Mutations in a minibinder against a ChrR-like cupin domain

The binder covered a loop-rich surface of a ChrR-like cupin domain-containing protein from Actinomycetes, taking in the target's N-terminal segment, parts of several strands, a histidine-rich loop and a stretch near the C-terminus. All structures and changes in binding described here were computed, and none was measured.

Target sequence: MGPSAISTGRDDLGKVMVRTAADLAVEPWEDLRGIEGATHKVLWQSGATVLGLIRVEAGRSKPAHTHHGAHHHMLITRGSCVMLGQRVDEGSYVYVPPGVEHAVDDVGPDGVEFFYTYRPVEVGPAADDGQVVAHPV

Starting binder, 65 residues: MRLLKIFLFDVQDKDGDKYQATVFVFEDDNGNIEAVPQDSYAGEEVDDEELSEELEEEAKELYRR

Predicted structure:
């Protein structure tokens, strides 16, 4: 395989999914590539739309980054950190629009975990539909 | 800047690391087509320069079809 191949990606669209807390507890956390102390679980994905969980260990951080084509919604489910200059903890909601740099800083002593979404922007009136993988609905 | 298209690629970088990359294709304010490859989950830009250039070129080529 060369350096790249078109990915069809995971396609959870249209499928009923229930994962109880007990189900999730036994699923392994996967390393978040290139970020020590950060792990994730993908709960649902269709094309570039990703819903999942991220965990960052105490004493670690997720460096500043920007989502160029996606809205990033987060709900803190455990622990605390600083996002966009403000400490957030369990129950906090954070929204970052496309093009806005953000990081997970100053992670609290119990780490931080959050539910997140990467929700692609709607593609403009160009010739092609705006899905990451163009699927007929 | 206006998003035109998003592509997903399964990639392997120069270090042998395999991952999924998302490439965002934009029209900038001057009408130029730009492509930005990122790791689909970490959100980090693709840091293998040769791989990044190949993804940009391939995404632009796919978009033009």

Each design was made from, and compared with, the best one so far, called the working design.

The first mutation, F26H, left predicted binding about unchanged. Binder Phe26 had rested against target His68, but the histidine variant could not be placed reliably, so its contacts remained uncertain. The starting sequence was kept.

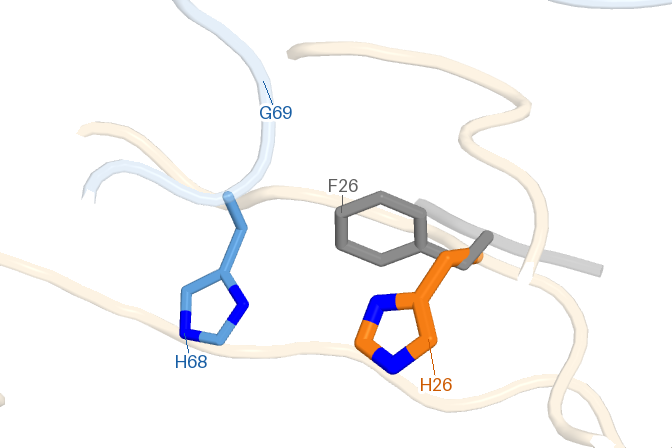
F26H near target His68 and Gly69, with the old side chain in gray, the new one in orange and target residues in blue. Each close-up shows one of several predicted models, with close polar atoms joined by dashes; the text counts only contacts that most of the models share.

L3A improved predicted binding and gave the new working design. In the binder's N-terminal loop, Leu3 had lain against target Val121 and Val123. Ala3 instead formed backbone hydrogen bonds with target Glu122 and Gly124, and binder Ile6 reached Val123. The smaller side chain probably let the two main chains approach and pair.

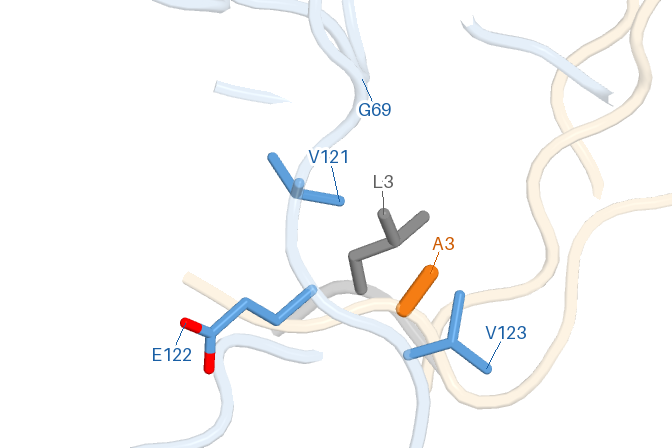
L3A beside target Val121, Glu122 and Val123.

A3L/S40T ranked worse. The restored leucine regained target Val121 and Val123 and kept the backbone bond to Gly124, but lost the one to Glu122. Binder position 40 only grazed the target as either serine or threonine, so the leucine was the likelier cause.

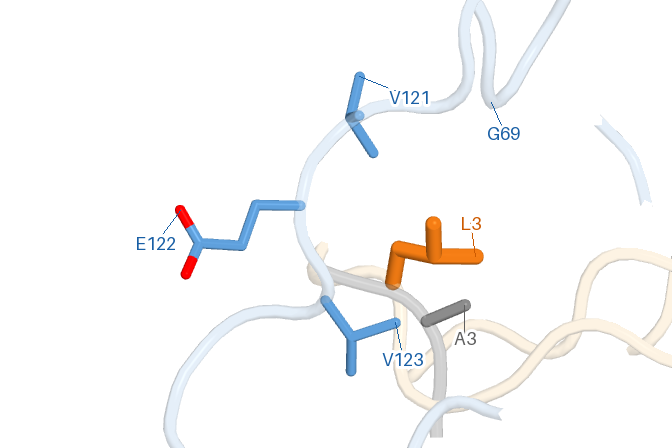
A3L beside target Val121, Glu122 and Val123.

R2V/D29H was disfavored by the calculation. Binder Arg2 had formed a salt bridge with target Glu122, which valine exchanged for nonpolar contact with Val123. Position 29 made no lasting contact in either form, which pointed toward the lost charge pair.

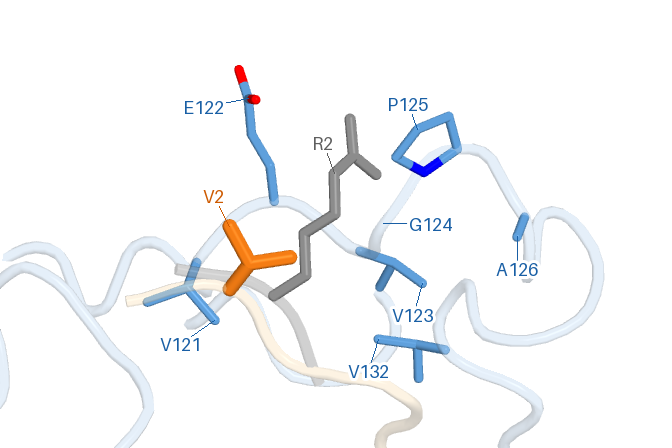
R2V near target Glu122, Val123 and Pro125.

With A3V/L55H, predicted binding was greatly reduced, and no dependable binding mode emerged. Branched valine may have hindered backbone pairing at position 3, while histidine put a polar ring where Leu55, in the binder's helix, had met target Pro3.

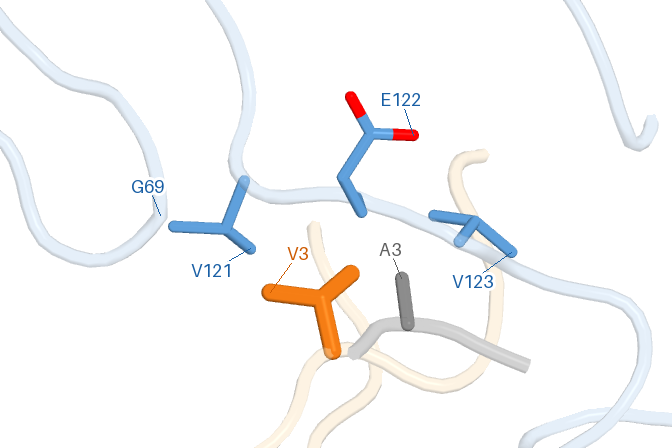
A3V near target Val121, Glu122 and Val123.

Q20H/F26I/E34F/G43L scored far below the working design, and its placement was uncertain. Binder Gln20 had hydrogen-bonded to target Ser7 and Gln45, and Gly43 had sat close to target His65, His67 and Tyr118, where leucine may not have fitted. Binder Phe26 and Glu34 had made little or no contact.

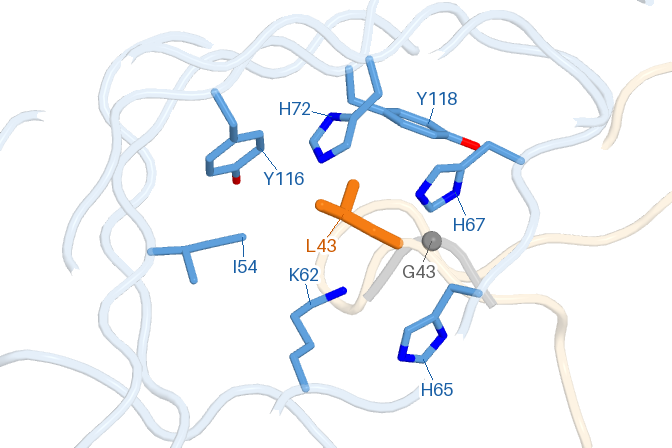
G43L among target His65, His67 and Tyr118.

A3G/Q12E/E34V/E54R also ranked far worse, without a reliable model of the complex. Glycine may have made the loop at binder Ala3 too flexible to pair well. The other replaced residues had at most brushed the target, leaving the cause unresolved.

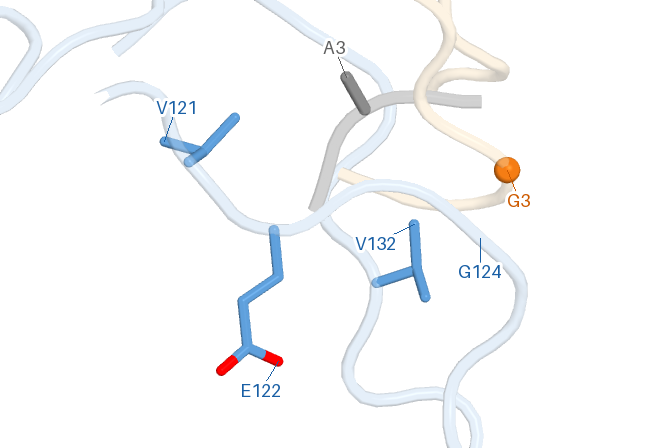
A3G overlaid on the earlier design's pose, near target Val121, Glu122 and Gly124.

Q38Y/A42S was strongly favored by the calculation and became the working design. Gln38, on the binder's third strand, had hydrogen-bonded to the backbone of target Thr66 and His68. Tyr38 stayed bonded to His68 and added contact with His67, plausibly because an aromatic ring bearing a hydroxyl suits this histidine-rich loop. Binder Ser42 kept alanine's backbone bond to target Lys62 and added one to Tyr118, while binder Asp13 gained a salt bridge with target Arg33. Neither mutation was tested alone, so their contributions could not be separated.

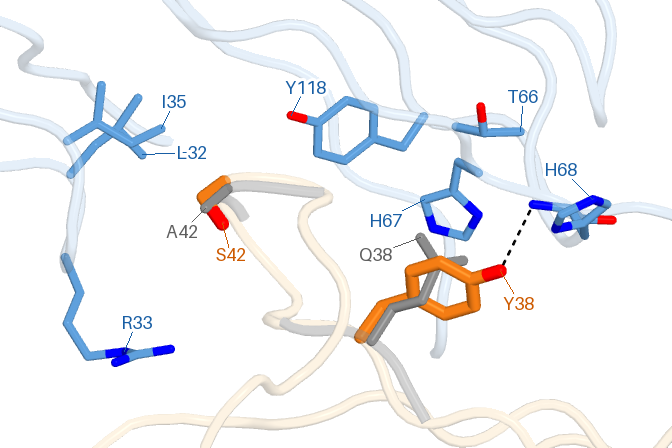
Q38Y/A42S with target Arg33, His67, His68 and Tyr118.

A3V/L8T/D39E/G43Y was predicted to bind much more weakly. Binder Val3 touched target Val121 but lost the backbone pairing, and the neighboring Arg2 lost its salt bridge. Binder Glu39 still touched target Arg33 but lacked the salt bridge of the shorter aspartate. Thr8 preserved leucine's contacts, and the new packing of Tyr43 against target His67, Ala70 and Tyr118 evidently did not compensate.

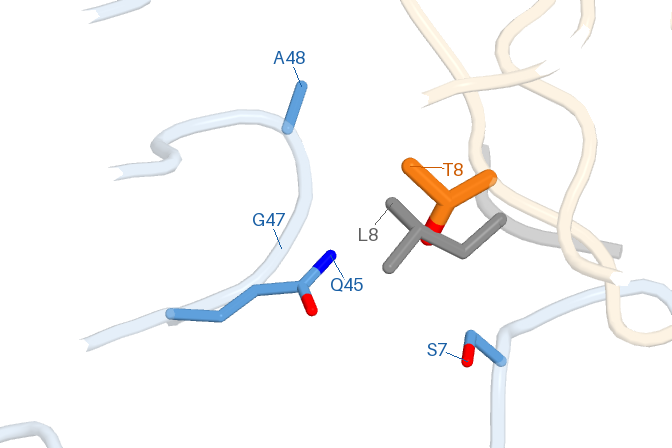
L8T beside target Ser7, Gly47 and Ala48.

A3L/L8I/Y38V/Y41P ranked far worse, and the binder could not be positioned with confidence. Binder Tyr41 had lain against target His40, Val42 and Val50 and hydrogen-bonded to Gln45 and, through its backbone, Tyr118. Proline lacks both the aromatic ring and the backbone NH. Val38 likewise removed the ring at the histidine-rich loop, while Leu3 and Ile8 altered residues involved in backbone pairing.

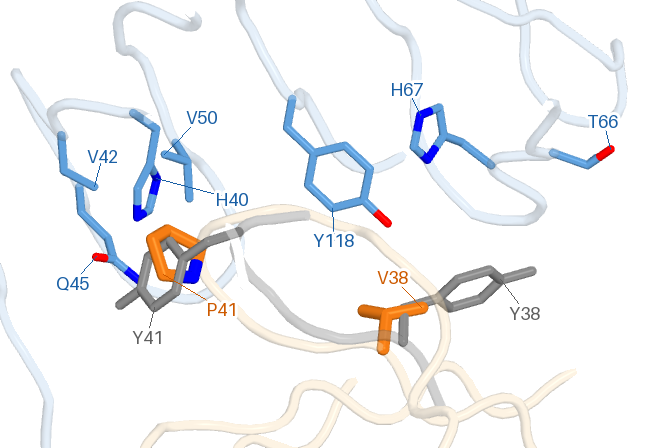
Y41P/Y38V with target His40, Val42, Gln45 and His67.

Predicted binding fell sharply with L8A/Y38W, which gave no trustworthy complex. Alanine shortened the binder side chain that had covered target Gly47 and Ala48. Tryptophan, bulkier than tyrosine and without its hydroxyl, may have fitted poorly against target His67 and His68.

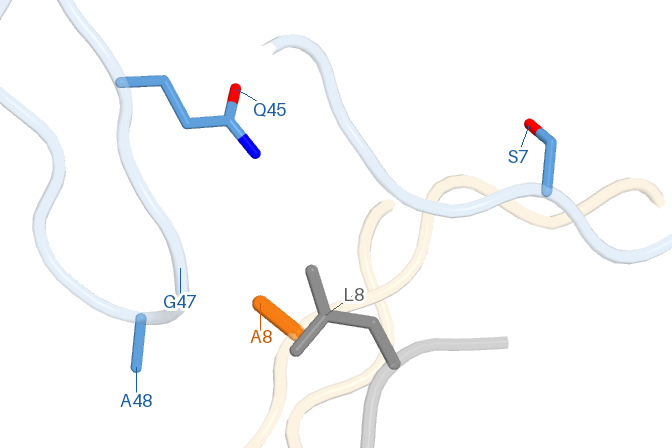
L8A near target Ser7, Gly47 and Ala48.

A3E/L4F scored far below the working design and also lacked a dependable placement. Glutamate put a negative charge beside target Glu122, where repulsion was plausible. Phenylalanine added bulk where binder Leu4 had only skimmed target Val123 and Gly124.

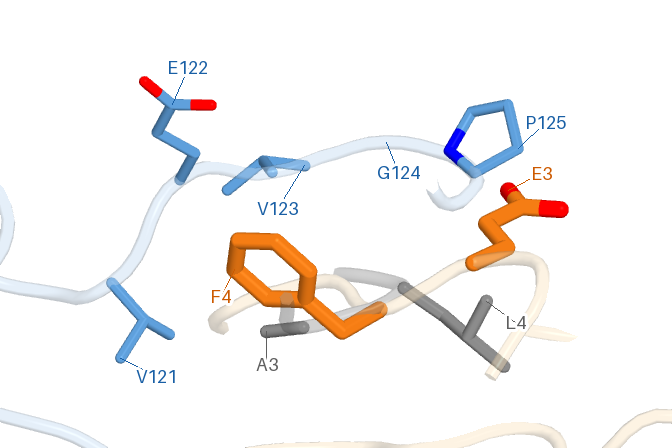
A3E/L4F overlaid on the earlier design's pose, along target Val121 to Pro125.

R2I/D10L/Q20Y/E44Q was strongly disfavored, with its binding mode unresolved. It removed the binder arginine paired with target Glu122, the aspartate hydrogen-bonded to target Ser7, and the glutamine bonded to Ser7 and Gln45. It also neutralized binder Glu44, which had touched target Ile35 and His65. The polar losses may have acted together.

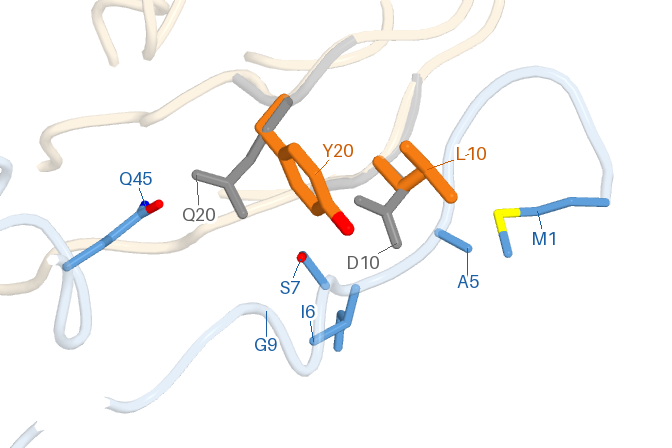
D10L/Q20Y overlaid on the earlier design's pose, near target Ala5, Ser7 and Gln45.

D17E/Y19F/F24Y/E44M was predicted to bind more tightly and became the working design. Binder Met44 kept the contacts with target Ile35 and His65 and added Pro63, suggesting that a flexible nonpolar chain suited this patch. The longer Glu17 reached target Arg33 more fully, while Phe19 stayed against it without tyrosine's hydrogen bond. Binder Tyr24 retained target His67, Gly69 and Pro120 but lost Val121. The gain could be assigned only to the set.

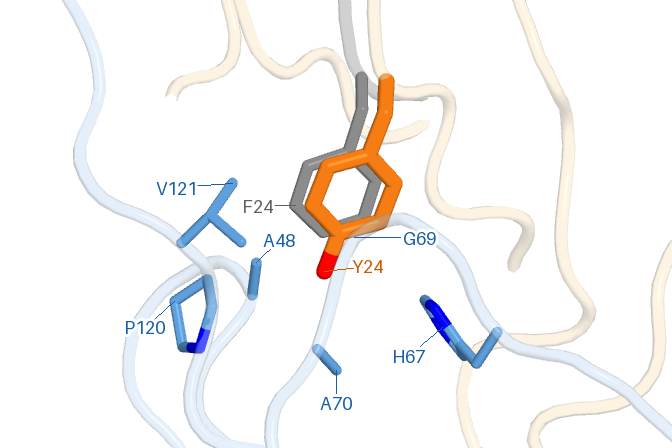
F24Y among target His67, Gly69, Pro120 and Val121.

F7I/L8F/D28Q/D29Y reduced predicted binding. Binder Phe8 added contact with target Ala48 and a backbone bond to Ser7, while binder Tyr24 shifted from target Pro120 to Val121. Positions 7, 28 and 29 had no persistent target contact before or after. The contacts did not explain the decline.

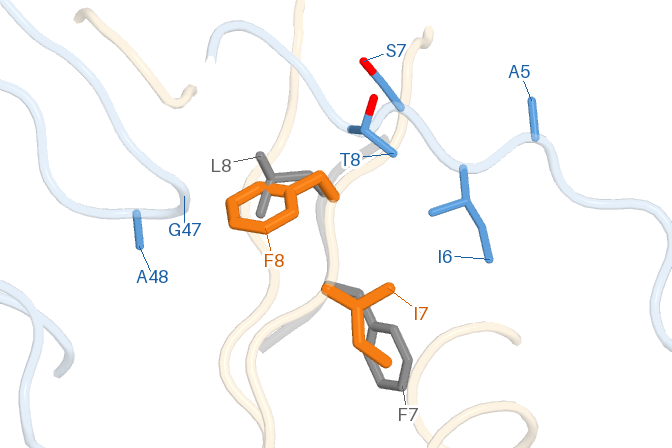
F7I/L8F near target Ser7, Gly47 and Ala48.

L8I/Y24F/F26Y/Y38N ranked worse. Binder Asn38 lost tyrosine's contact with target His67 and its hydrogen bond to His68, Phe24 retained only Gly69, and Tyr26 no longer reached His68. Binder Ile8 gained contacts and Val36 and Glu45 engaged target His68, but these apparently did not offset the lost aromatic packing.

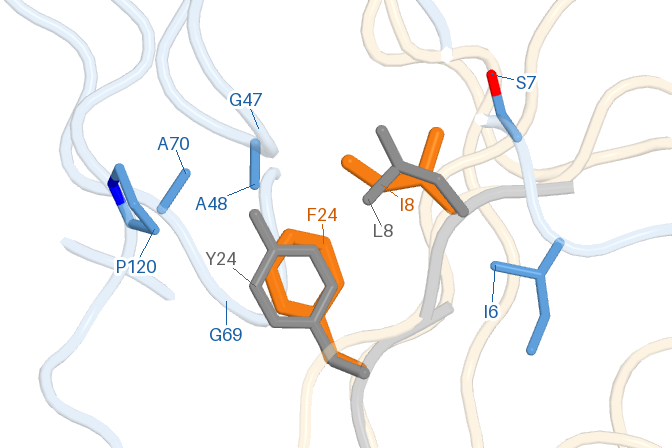
L8I/Y24F with target Ser7, Gly47, Gly69 and Pro120.

Q20I/Y24F/E27V/D39H scored far below the working design. Binder Ile20 lost the hydrogen bond to target Gln45, and His39 touched target Arg33 without a salt bridge. Binder Phe24 kept tyrosine's contacts and position 27 remained out of steady contact, so the polar losses were the more likely explanation.

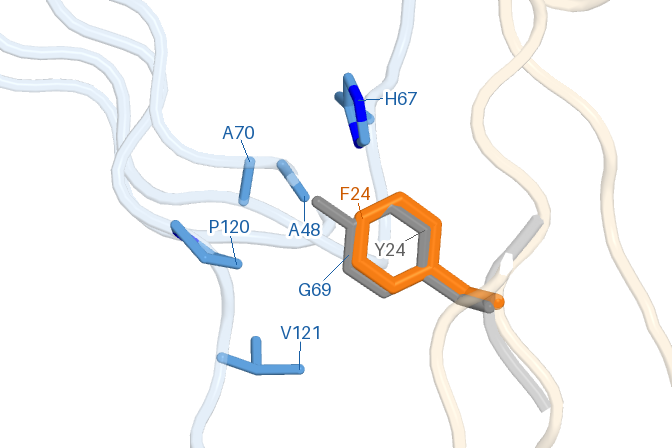
Y24F among target His67, Gly69 and Pro120.

The best design carried L3A/D17E/Y19F/F24Y/Q38Y/A42S/E44M. It ranked far better than the starting binder, and its interface was predicted with confidence.

Final binder: MRALKIFLFDVQDKDGEKFQATVYVFEDDNGNIEAVPYDSYSGMEVDDEELSEELEEEAKELYRR

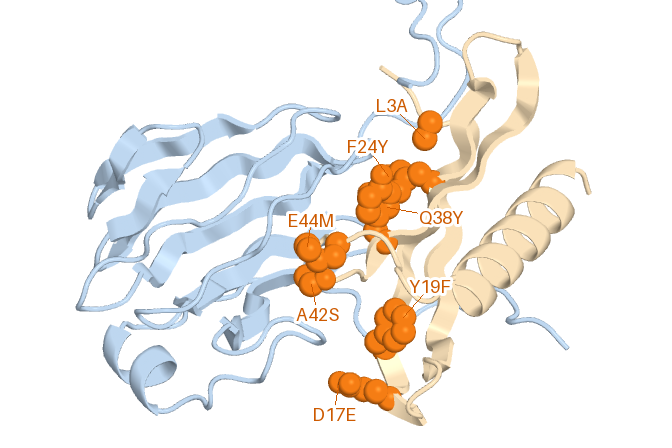
The final complex, with the target in pale blue, the binder in pale orange and side chains that differ from the start as orange spheres.

For this target, the predictions favored alanine at binder position 3, allowing backbone pairing with target Glu122 and Gly124, next to an arginine that bridged to Glu122 and Asp129. The best design met the target's histidine-rich loop with aromatic residues at binder positions 24, 26 and 38, and held Tyr41 against target His40, Val42, Gln45 and Val50. Binder Ser42 bonded through its backbone to target Lys62 and Tyr118, and Met44 covered target Ile35, Pro63 and His65. Binder Asp13 and Asp39 paired with target Arg33, Gln20 bonded to target Gln45, and Leu8 and Leu55 supplied nonpolar contact with target Gly47 and Pro3, respectively.

The calculation disfavored designs with glycine or larger residues at binder position 3, bulk at position 43, or replacements of Arg2, Leu8, Gln20, Tyr38, Asp39 or Tyr41. Only the advantage of alanine over leucine at position 3 was isolated by a single mutation, and the other preferences were inferred from contacts and combined changes.